Computed effects of mutations in a 65-residue minibinder against a Bacillota symmetrical bis(5'-nucleosyl)-tetraphosphatase

The target was the symmetrical bis(5'-nucleosyl)-tetraphosphatase from Bacillota, an enzyme that splits diadenosine tetraphosphate into two ADP molecules. The sequence used may be one domain of the protein. Structures and binding effects alike were inferred by computation here, not observed in experiment.

Target sequence: MANYQEILAARLSEKRYLHSLGVAGTAARLASKNKVDPEQARLAGLLHDYARDLPPGELLTLAAGAGLITCELERRLPILLHGPVGALLIKQDLGIKDRAVLQAVARHTVGAVAMTALDKIIYLADVIEPERRFPGVEELRRLAAADLNAALLKAFETSILYLVGKGQPLHPVTIEARNYLLLSGQEETSA

Starting design: MSFSEKSKEFIRKFIAAGRAAGKSDDIILTDFAGGYKTIDPAARESIRKKHTLKEIIAMVKKLMQ

Computed backbone of the complex, before any changes:
């Protein structure tokens, strides 16, 4: 078994490494509650920030070379590419071939339309792992324990409101992801 | 601040339970970092009030040896 934790400890800052441990454990717990393989979720959570500490120029070069850039915002804010570049690199460097793990890592930064259960778990675990501190995080943790989709919807809304309040740009996919989840929930409850 | 014997005993029990469940020490470490509420969350939170996550993870690794 490859020792991914040693690789991450050498690659990431200490803060990011410790965060990755917390996301791995949180993701495994959420997976168990939602009929997703806990070890698949643990792996995706552990590796989600693999490209997080790369210089912006390297993120851009790797993303451009692999056709991963989808909009001008990502060129202006290369940190938004660390999910997709991370998925590329864990496949190349670590031999990760599980498409669901690669997808969840790629989508964790901004979300996606029609996220799988694993995608949702990784996005949410990144937001609620035990060292996260922001107004409303305890409510979000309680909601995550009860209802994955409701917690995810709340997490998107919290992120959108925070960014607007700070005068920061919104990635259009985050808005589309929130709307997809909102409208899908309305269809299920209308019966 | 040094770890109390009560805190160390909690961590030892957490490690032992994970090993008894067949988990590797790497998996047990992520479970501890993930902040289990189902395994005496008051004890874990009490330790976190006194120690940084860095210090706690170091103590868990020490007690795994």
């Amino acid at each position: 078994m490859a020792n991914y934790q040693e690789i991450l400890a050498a690659r990431l800052s200490e803060k990011r490494y410790l965060h990755s441990l917390g996301v791995a454990g949180t993701a495994a717990r959420l997976a168990s509650k939602n009929k997703v393989d806990p070890e698949q979720a643990r792996l995706a959570g552990l590796l989600h920030d693999y490209a997080r500490d790369l210089p912006p120029g390297e993120l851009l070069t790797l993303a451009a070379g692999a056709g991963l850039i989808t909009c001008e915002l990502e060129r202006r804010l290369p940190i938004l590419l660390h999910g997709p570049v991370g998925a590329l690199l864990i496949k190349q460097d670590l031999g990760i071939k599980d498409r669901a793990v690669l997808q969840a890592v790629a989508r964790h930064t901004v979300g996606a339309v029609a996220m799988t259960a694993l995608d949702k778990i990784i996005y949410l675990a990144d937001v609620i792992e035990p060292e996260r501190r922001f107004p409303g995080v305890e409510e979000l943790r309680r909601l995550a324990a009860a209802d994955l989709n409701a917690a995810l919807l709340k997490a998107f809304e919290t992120s959108i409101l925070y960014l607007v309040g700070k005068g920061q740009p919104l990635h259009p996919v985050t808005i589309e992801a929130r709307n997809y989840l909102l409208l899908s929930g309305q269809e299920e409850t209308s019966a | 601040m040094s770890f109390s014997e009560k805190s160390k005993e909690f961590i030892r029990k957490f490690i032992a339970a994970g090993r008894a469940a067949g988990k590797s020490d790497d998996i047990i470490l992520t479970d501890f970092a993930g902040g289990y509420k189902t395994i005496d969350p008051a004890a874990r939170e009490s330790i976190r009030k006194k120690h940084t996550l860095k210090e706690i993870i170091a103590m868990v690794k020490k007690l795994m040896q």

The starting design sat against several target helices and a loop containing Pro130 and Glu131. Its helix 2 supplied most of the contacts. There, Asp26 packed on target Gln5 and hydrogen-bonded to it through its backbone, Ile27 lay against target Arg42, and Leu29 and Ala33 packed on target Leu21. Thr30 touched target Leu21 and Ala24 and hydrogen-bonded to target Arg42, which also formed a salt bridge with Asp31. The backbone of Gly34 hydrogen-bonded to target Arg29. Arg48 in helix 3 paired with target Glu131. In helix 4, Leu53 packed on target Glu131, Lys54 formed a salt bridge with target Glu14, and Ile57 packed on target Leu18. This was the first working design, and each mutant was compared with the working design of its moment.

The first mutant carried T30N, in the middle of helix 2, where Thr30 packed on target Leu21 and Ala24 and hydrogen-bonded to target Arg42. Computed binding went down by a large margin, and the working design was unchanged. No reliable placement was predicted for Asn30, so its contacts could not be read. Asparagine is polar but lacks threonine's methyl group, which probably suited the nonpolar neighbors.

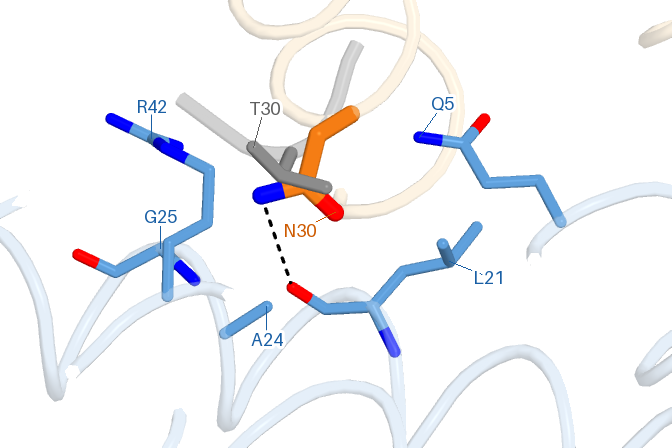
Close-up of T30N, with the old side chain in gray, the new one in orange and target residues Gln5, Leu21, Ala24, Gly25 and Arg42 in blue. Only one of the repeated predictions is pictured each time, with dashes for its possible hydrogen bonds; the text counts only contacts that most of the models share.

The next mutant, T30L, replaced the same threonine with a larger, wholly nonpolar residue. It was disfavored by the calculation, plainly though not drastically, and was not kept. Leu30 packed on target Gln5, Leu21, Ala24, Arg42 and Leu46, but the hydrogen bond to Arg42 was gone. Leu29 and Ala33 lost their packing on target Leu21, and Arg48 lost its salt bridge with target Glu131. The extra nonpolar contact apparently did not repay these losses.

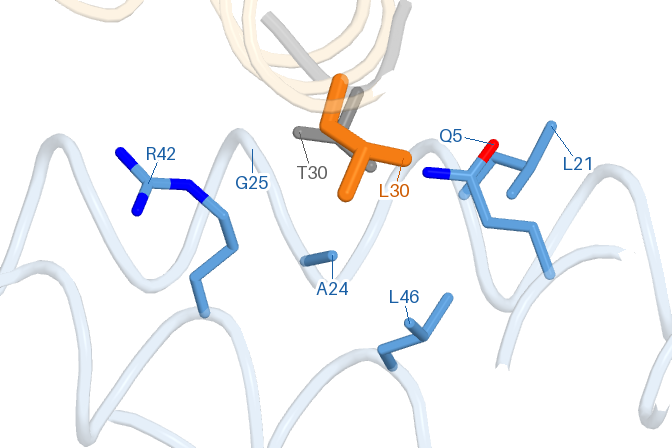
Close-up of T30L with target residues Gln5, Leu21, Ala24, Gly25, Arg42 and Leu46.

A double mutant combined T30I with K54H, the latter in helix 4, where Lys54 packed on and formed a salt bridge with target Glu14. Computed binding went down sharply, and neither mutation was carried forward. The binder shifted on the target. Ile30 packed on target Gln5, Leu21, Ala24 and Arg42 without the former hydrogen bond, while His54 hydrogen-bonded to target Glu14 and packed on Leu18. Lost polar and charged pairing may have contributed, but the two mutations could not be separated.

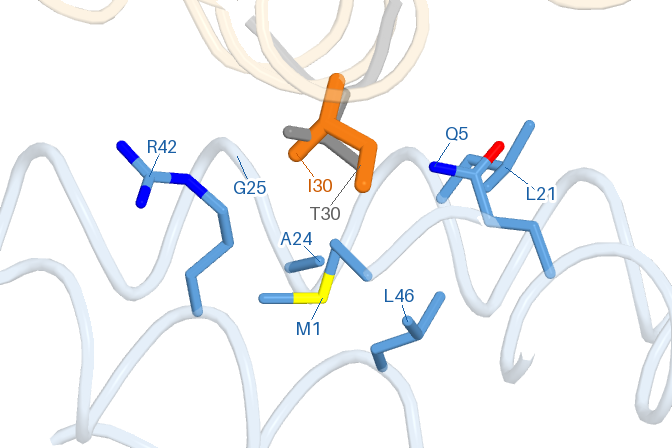
Close-up of T30I with target residues Met1, Gln5, Leu21, Ala24, Gly25, Arg42 and Leu46.

T30V was then paired with A33L, one helical turn further along, where Ala33 packed on target Leu21. The calculation strongly disfavored the pair, and the working design stood. Neither new side chain could be placed with confidence. Valine cannot replace threonine's side-chain hydrogen bond and leucine is much bulkier than alanine, so either change may have contributed.

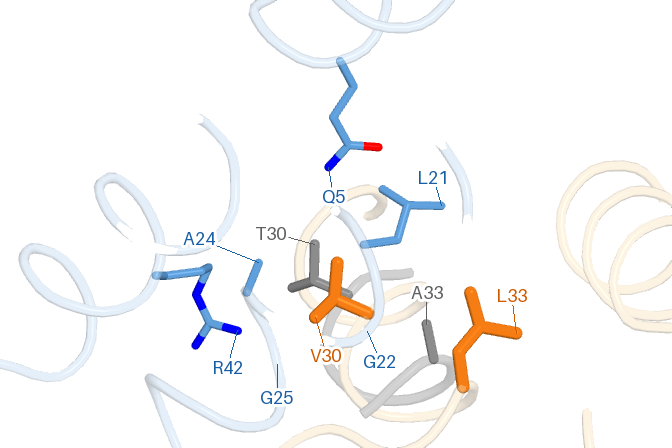
Close-up of T30V and A33L, laid onto the working design's pose, with target residues Gln5, Leu21, Gly22, Ala24, Gly25 and Arg42.

I27R altered a helix 2 residue that packed on target Arg42. Computed binding was essentially level, and the mutation was not adopted. Arg27 packed on target Glu39 and Arg42 and formed a salt bridge with Glu39, but it also brought positive charge close to Arg42. The attraction and the repulsion may roughly have cancelled.

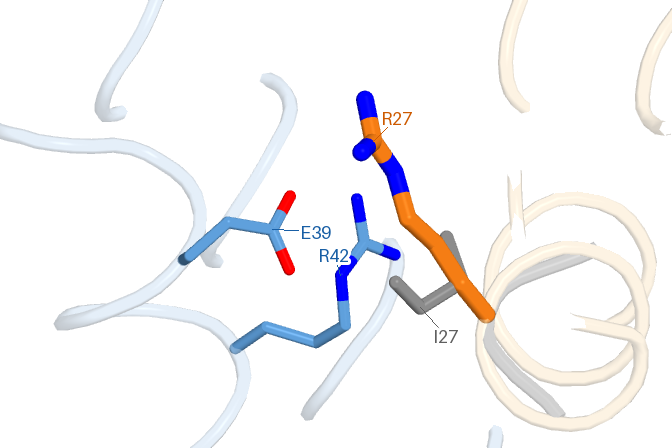
Close-up of I27R with target residues Glu39 and Arg42.

Y36A lay in the loop after helix 2, where Tyr36 made no steady contact with the target. Computed binding went up, and Y36A entered the working design. Ala36 made no steady contact either, so the contacts did not explain the gain; they suggested only that the large aromatic ring had not been needed there.

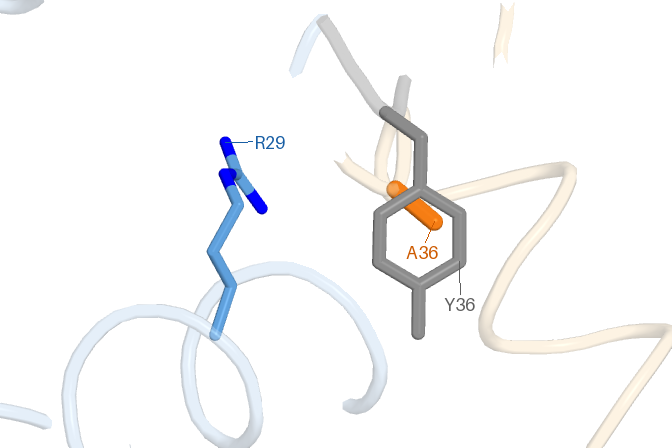
Close-up of Y36A with target residue Arg29.

L53Q changed a helix 4 residue that, in this working design, packed on target Leu18 and Glu131. The mutant was favored by the calculation and became the working design. Gln53 kept its packing on Glu131 but no longer touched Leu18. A polar side chain probably suited the charged glutamate better than leucine did.

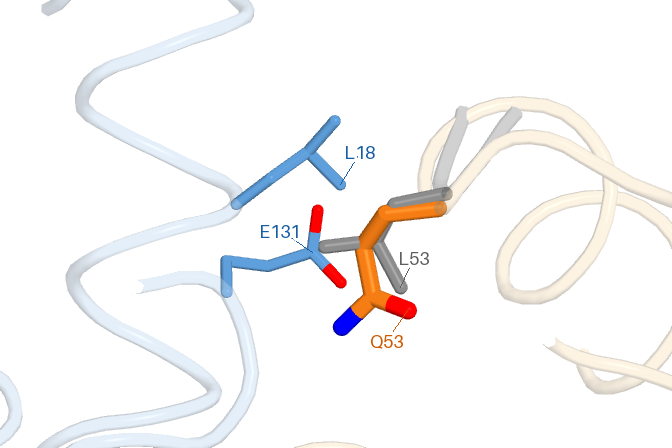
Close-up of L53Q with target residues Leu18 and Glu131.

I27V and I39Q were introduced together. Ile27 packed on target Arg42, whereas Ile39, in a loop, had no steady target contact. Computed binding rose again, and both mutations were carried forward. Val27 still packed on Arg42, Gln39 remained without a steady contact, and Arg48 gained packing on target Pro130. These small differences did not show which mutation helped.

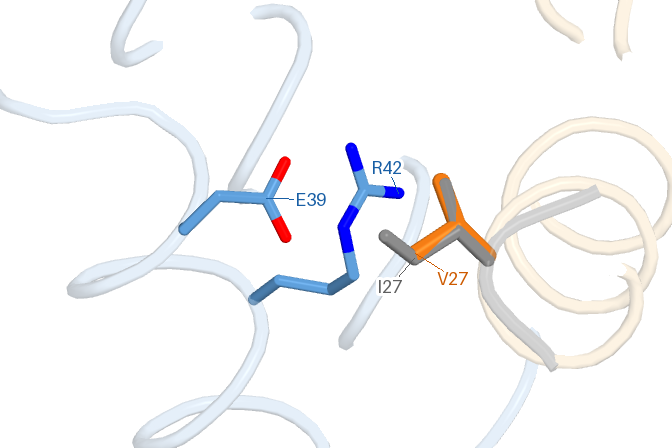
Close-up of I27V with target residues Glu39 and Arg42.

T30N was tried again in this changed background, now alongside A36D; Ala36 only grazed target Arg29. The calculation disfavored the double mutant by a wide margin, and neither mutation was kept. Neither new residue had a dependable predicted position. The result matched the earlier drop with T30N alone, but left the effect of Asp36 unknown.

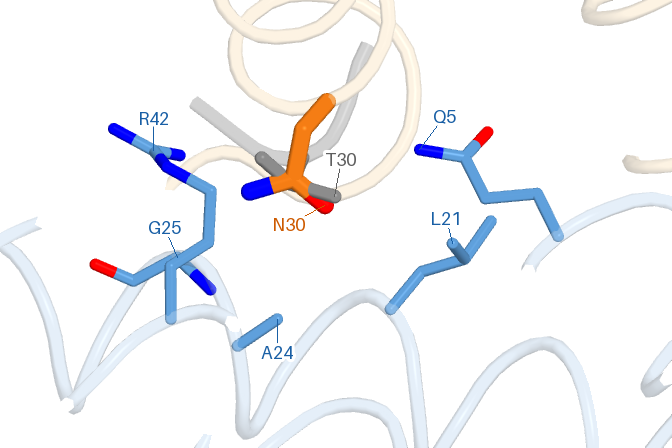
Close-up of T30N with target residues Gln5, Leu21, Ala24, Gly25 and Arg42.

The following mutant joined G35Q, in the loop after helix 2, to R48F in helix 3. Gly35 had slight contact with target Arg29 and Pro130, and Arg48 packed on Pro130. Computed binding fell heavily, and the working design was retained. Gln35 touched the same residues just as lightly, Phe48 had no steady target contact, and Ile57 lost its packing on target Leu21. Thr30 gained packing on Arg42. The lost contacts fitted the decline without assigning it to either mutation.

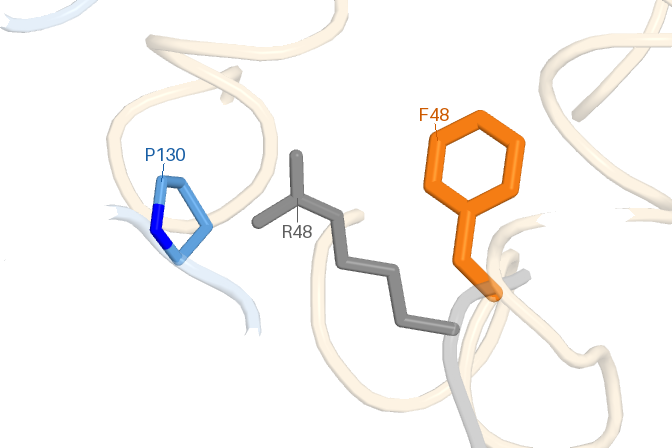
Close-up of R48F with target residue Pro130.

D31N replaced the helix 2 aspartate that formed a salt bridge with target Arg42. It was strongly disfavored by the calculation and was not adopted. Asn31 could not be placed reliably. Asparagine is close to aspartate in size but carries no charge, so the lost attraction to Arg42 was the likely cause.

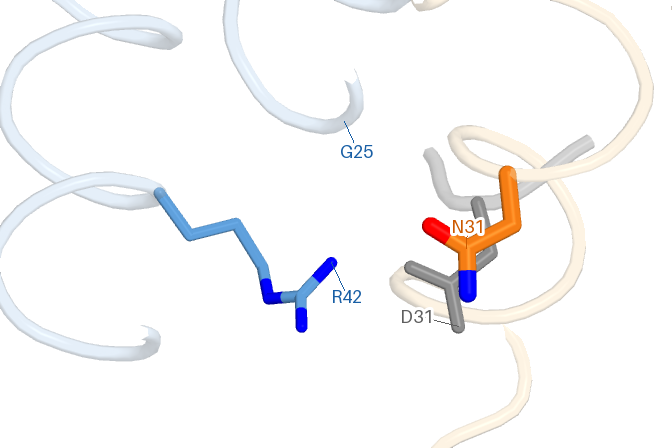
Close-up of D31N, laid onto the working design's pose, with target residues Gly25 and Arg42.

L29Y and G35L came as a pair. Leu29 packed on target Leu21, while Gly35 lightly touched target Arg29 and Pro130. Computed binding dropped by a large amount, and both mutations were left out. Tyr29 packed on target Gln5 and Leu21 and hydrogen-bonded to Gln5, and Leu35 packed on Arg29. However, Asp26 lost its backbone hydrogen bond to Gln5, and Thr30 lost its packing on Leu21 and Ala24. The added bulk may have disturbed these neighbors, though its source could not be isolated.

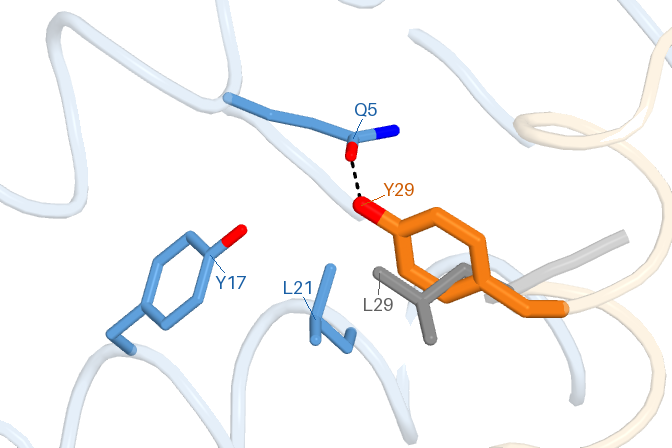
Close-up of L29Y with target residues Gln5, Tyr17 and Leu21.

D26H affected the start of the helix 2 contact region, where Asp26 packed on target Gln5 and hydrogen-bonded to it through its backbone. The mutant was disfavored by the calculation to a plain degree, and Asp26 stayed. His26 kept both contacts and added a hydrogen bond to target Asn3. Meanwhile, Arg48 lost its packing on Pro130 and Ile57 its packing on Leu21, losses that the new bond seemingly did not offset.

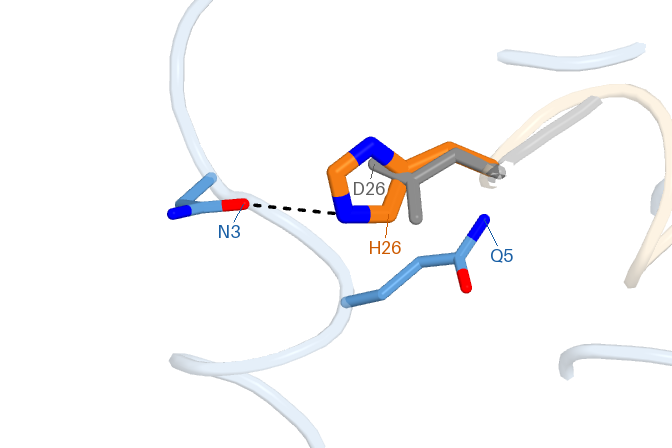
Close-up of D26H with target residues Asn3 and Gln5.

D31V and K54L removed two charged side chains at once: Asp31, paired with target Arg42, and Lys54, paired with target Glu14. Computed binding went far down, and neither mutation was accepted. No trustworthy position emerged for either new residue. Valine and leucine cannot form salt bridges, which probably mattered, but the shares of the two changes remained unknown.

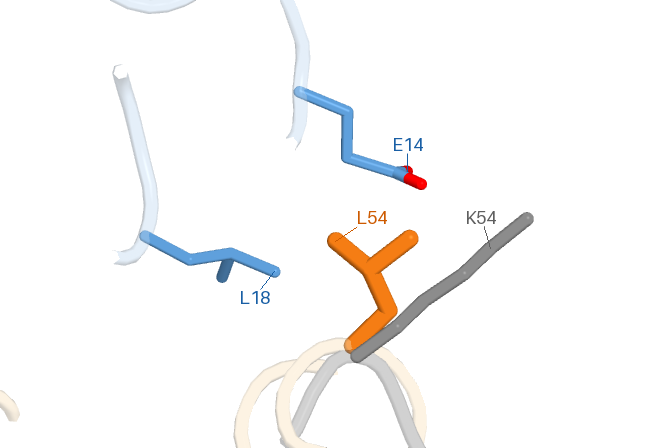
Close-up of K54L, laid onto the working design's pose, with target residues Glu14 and Leu18.

V27Q returned to the residue packing on target Arg42. The calculation found next to no difference, and Val27 was retained. Gln27 packed on target Glu39 and Arg42, hydrogen-bonded to Glu39, and made a backbone hydrogen bond to Arg42. Binder Lys23 now lay near Arg42, and this repulsion between like charges may have offset the new polar contacts.

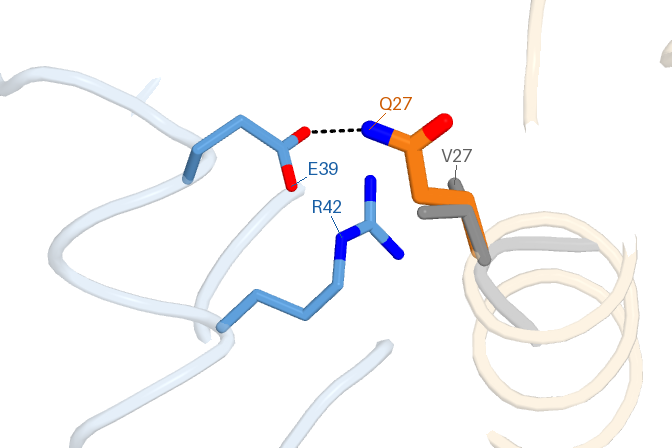
Close-up of V27Q with target residues Glu39 and Arg42.

A33V enlarged the small helix 2 residue that packed on target Leu21. Computed binding went down plainly, and alanine was kept. Val33 still packed on Leu21, but Leu29 lost its contact with that residue and Lys61 lost its hydrogen bond to target Tyr17. The extra bulk was probably poorly accommodated.

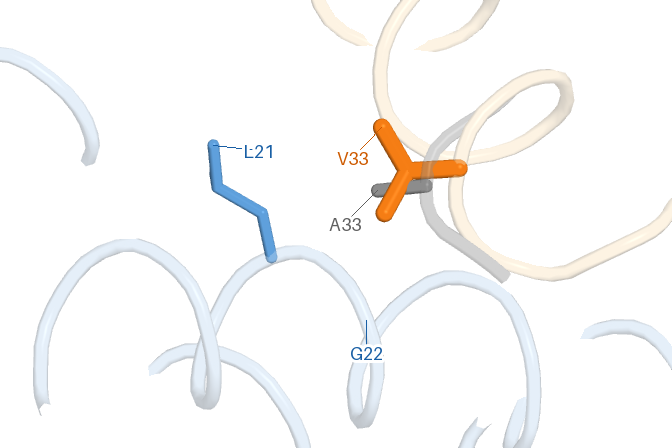
Close-up of A33V with target residues Leu21 and Gly22.

G34L was combined with K54Y. Gly34 made a backbone hydrogen bond to target Arg29, and Lys54 held its salt bridge with target Glu14. The pair was strongly disfavored by the calculation, leaving the working design as it was. Neither replacement had a dependable predicted position. Added bulk at 34 and lost positive charge at 54 were both plausible causes.

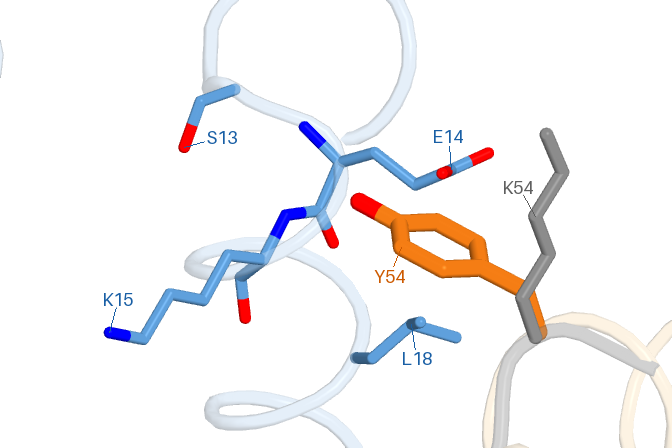
Close-up of K54Y, laid onto the working design's pose, with target residues Ser13, Glu14, Lys15 and Leu18.

A33P put proline at the helix 2 position where Ala33 packed on target Leu21. Computed binding went down severely, and the mutation was rejected. Pro33 packed on target Leu21 and Gly22, yet the Leu29 contact with Leu21 and the Lys61 hydrogen bond to Tyr17 were both lost. Proline generally fits poorly within a helix, which probably added to the cost.

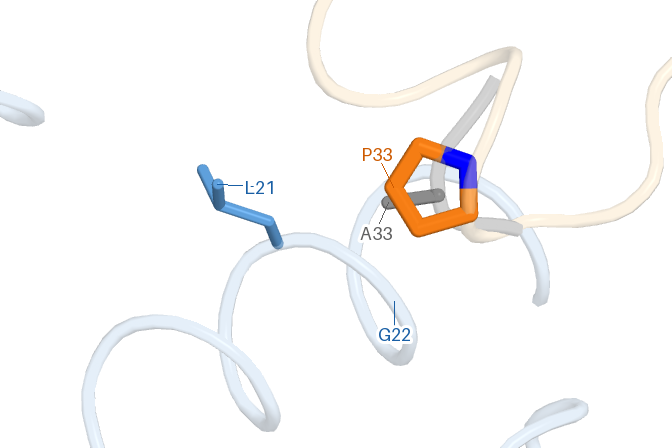
Close-up of A33P with target residues Leu21 and Gly22.

The best design overall was therefore the one carrying I27V, Y36A, I39Q and L53Q, with a large predicted improvement over the starting design.

Final design: MSFSEKSKEFIRKFIAAGRAAGKSDDVILTDFAGGAKTQDPAARESIRKKHTQKEIIAMVKKLMQ

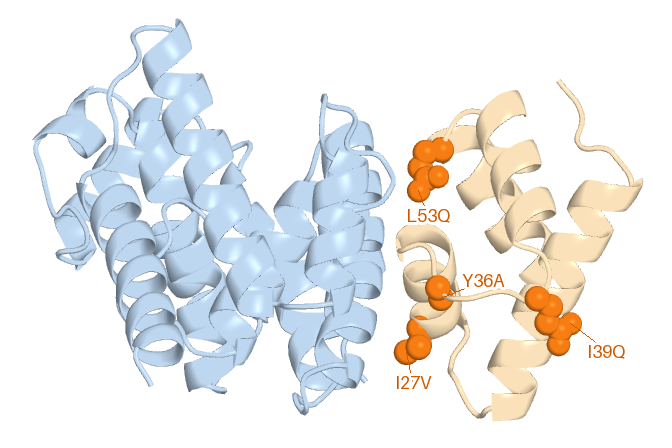
The whole final complex, with the target in pale blue, the binder in pale orange and the side chains that differ from the start as orange spheres.

Taken together, the predictions favored a binder whose helix 2 meets target Leu21, Ala24 and Arg42 with closely matched side chains. Position 30 favored threonine, which combines a small nonpolar surface with a hydrogen bond to Arg42; asparagine and leucine each lowered computed binding on their own, and isoleucine and valine did so only in pairs. Position 31 favored a negative charge facing Arg42, since even the similar but uncharged asparagine was costly. Position 33 favored alanine, with valine and proline both disfavored, and Asp26 was preferred to histidine. Position 27 was tolerant: arginine and glutamine changed little, and valine arrived in a favorable pair.

At the edge of the interface, glutamine was favored over leucine beside target Glu131, and alanine over tyrosine at position 36. The evidence was weaker for keeping Leu29, Gly34, Gly35, Arg48 and Lys54, because each was changed only in combination. Still, every such combination was strongly disfavored, and a positive charge at 54 made sense opposite target Glu14. The predictions therefore advised against adding bulk at 33, removing the charge at 31, or trading Thr30's mixed character for a purely polar or purely nonpolar side chain. They also showed that new contacts alone were a poor guide when established ones were lost.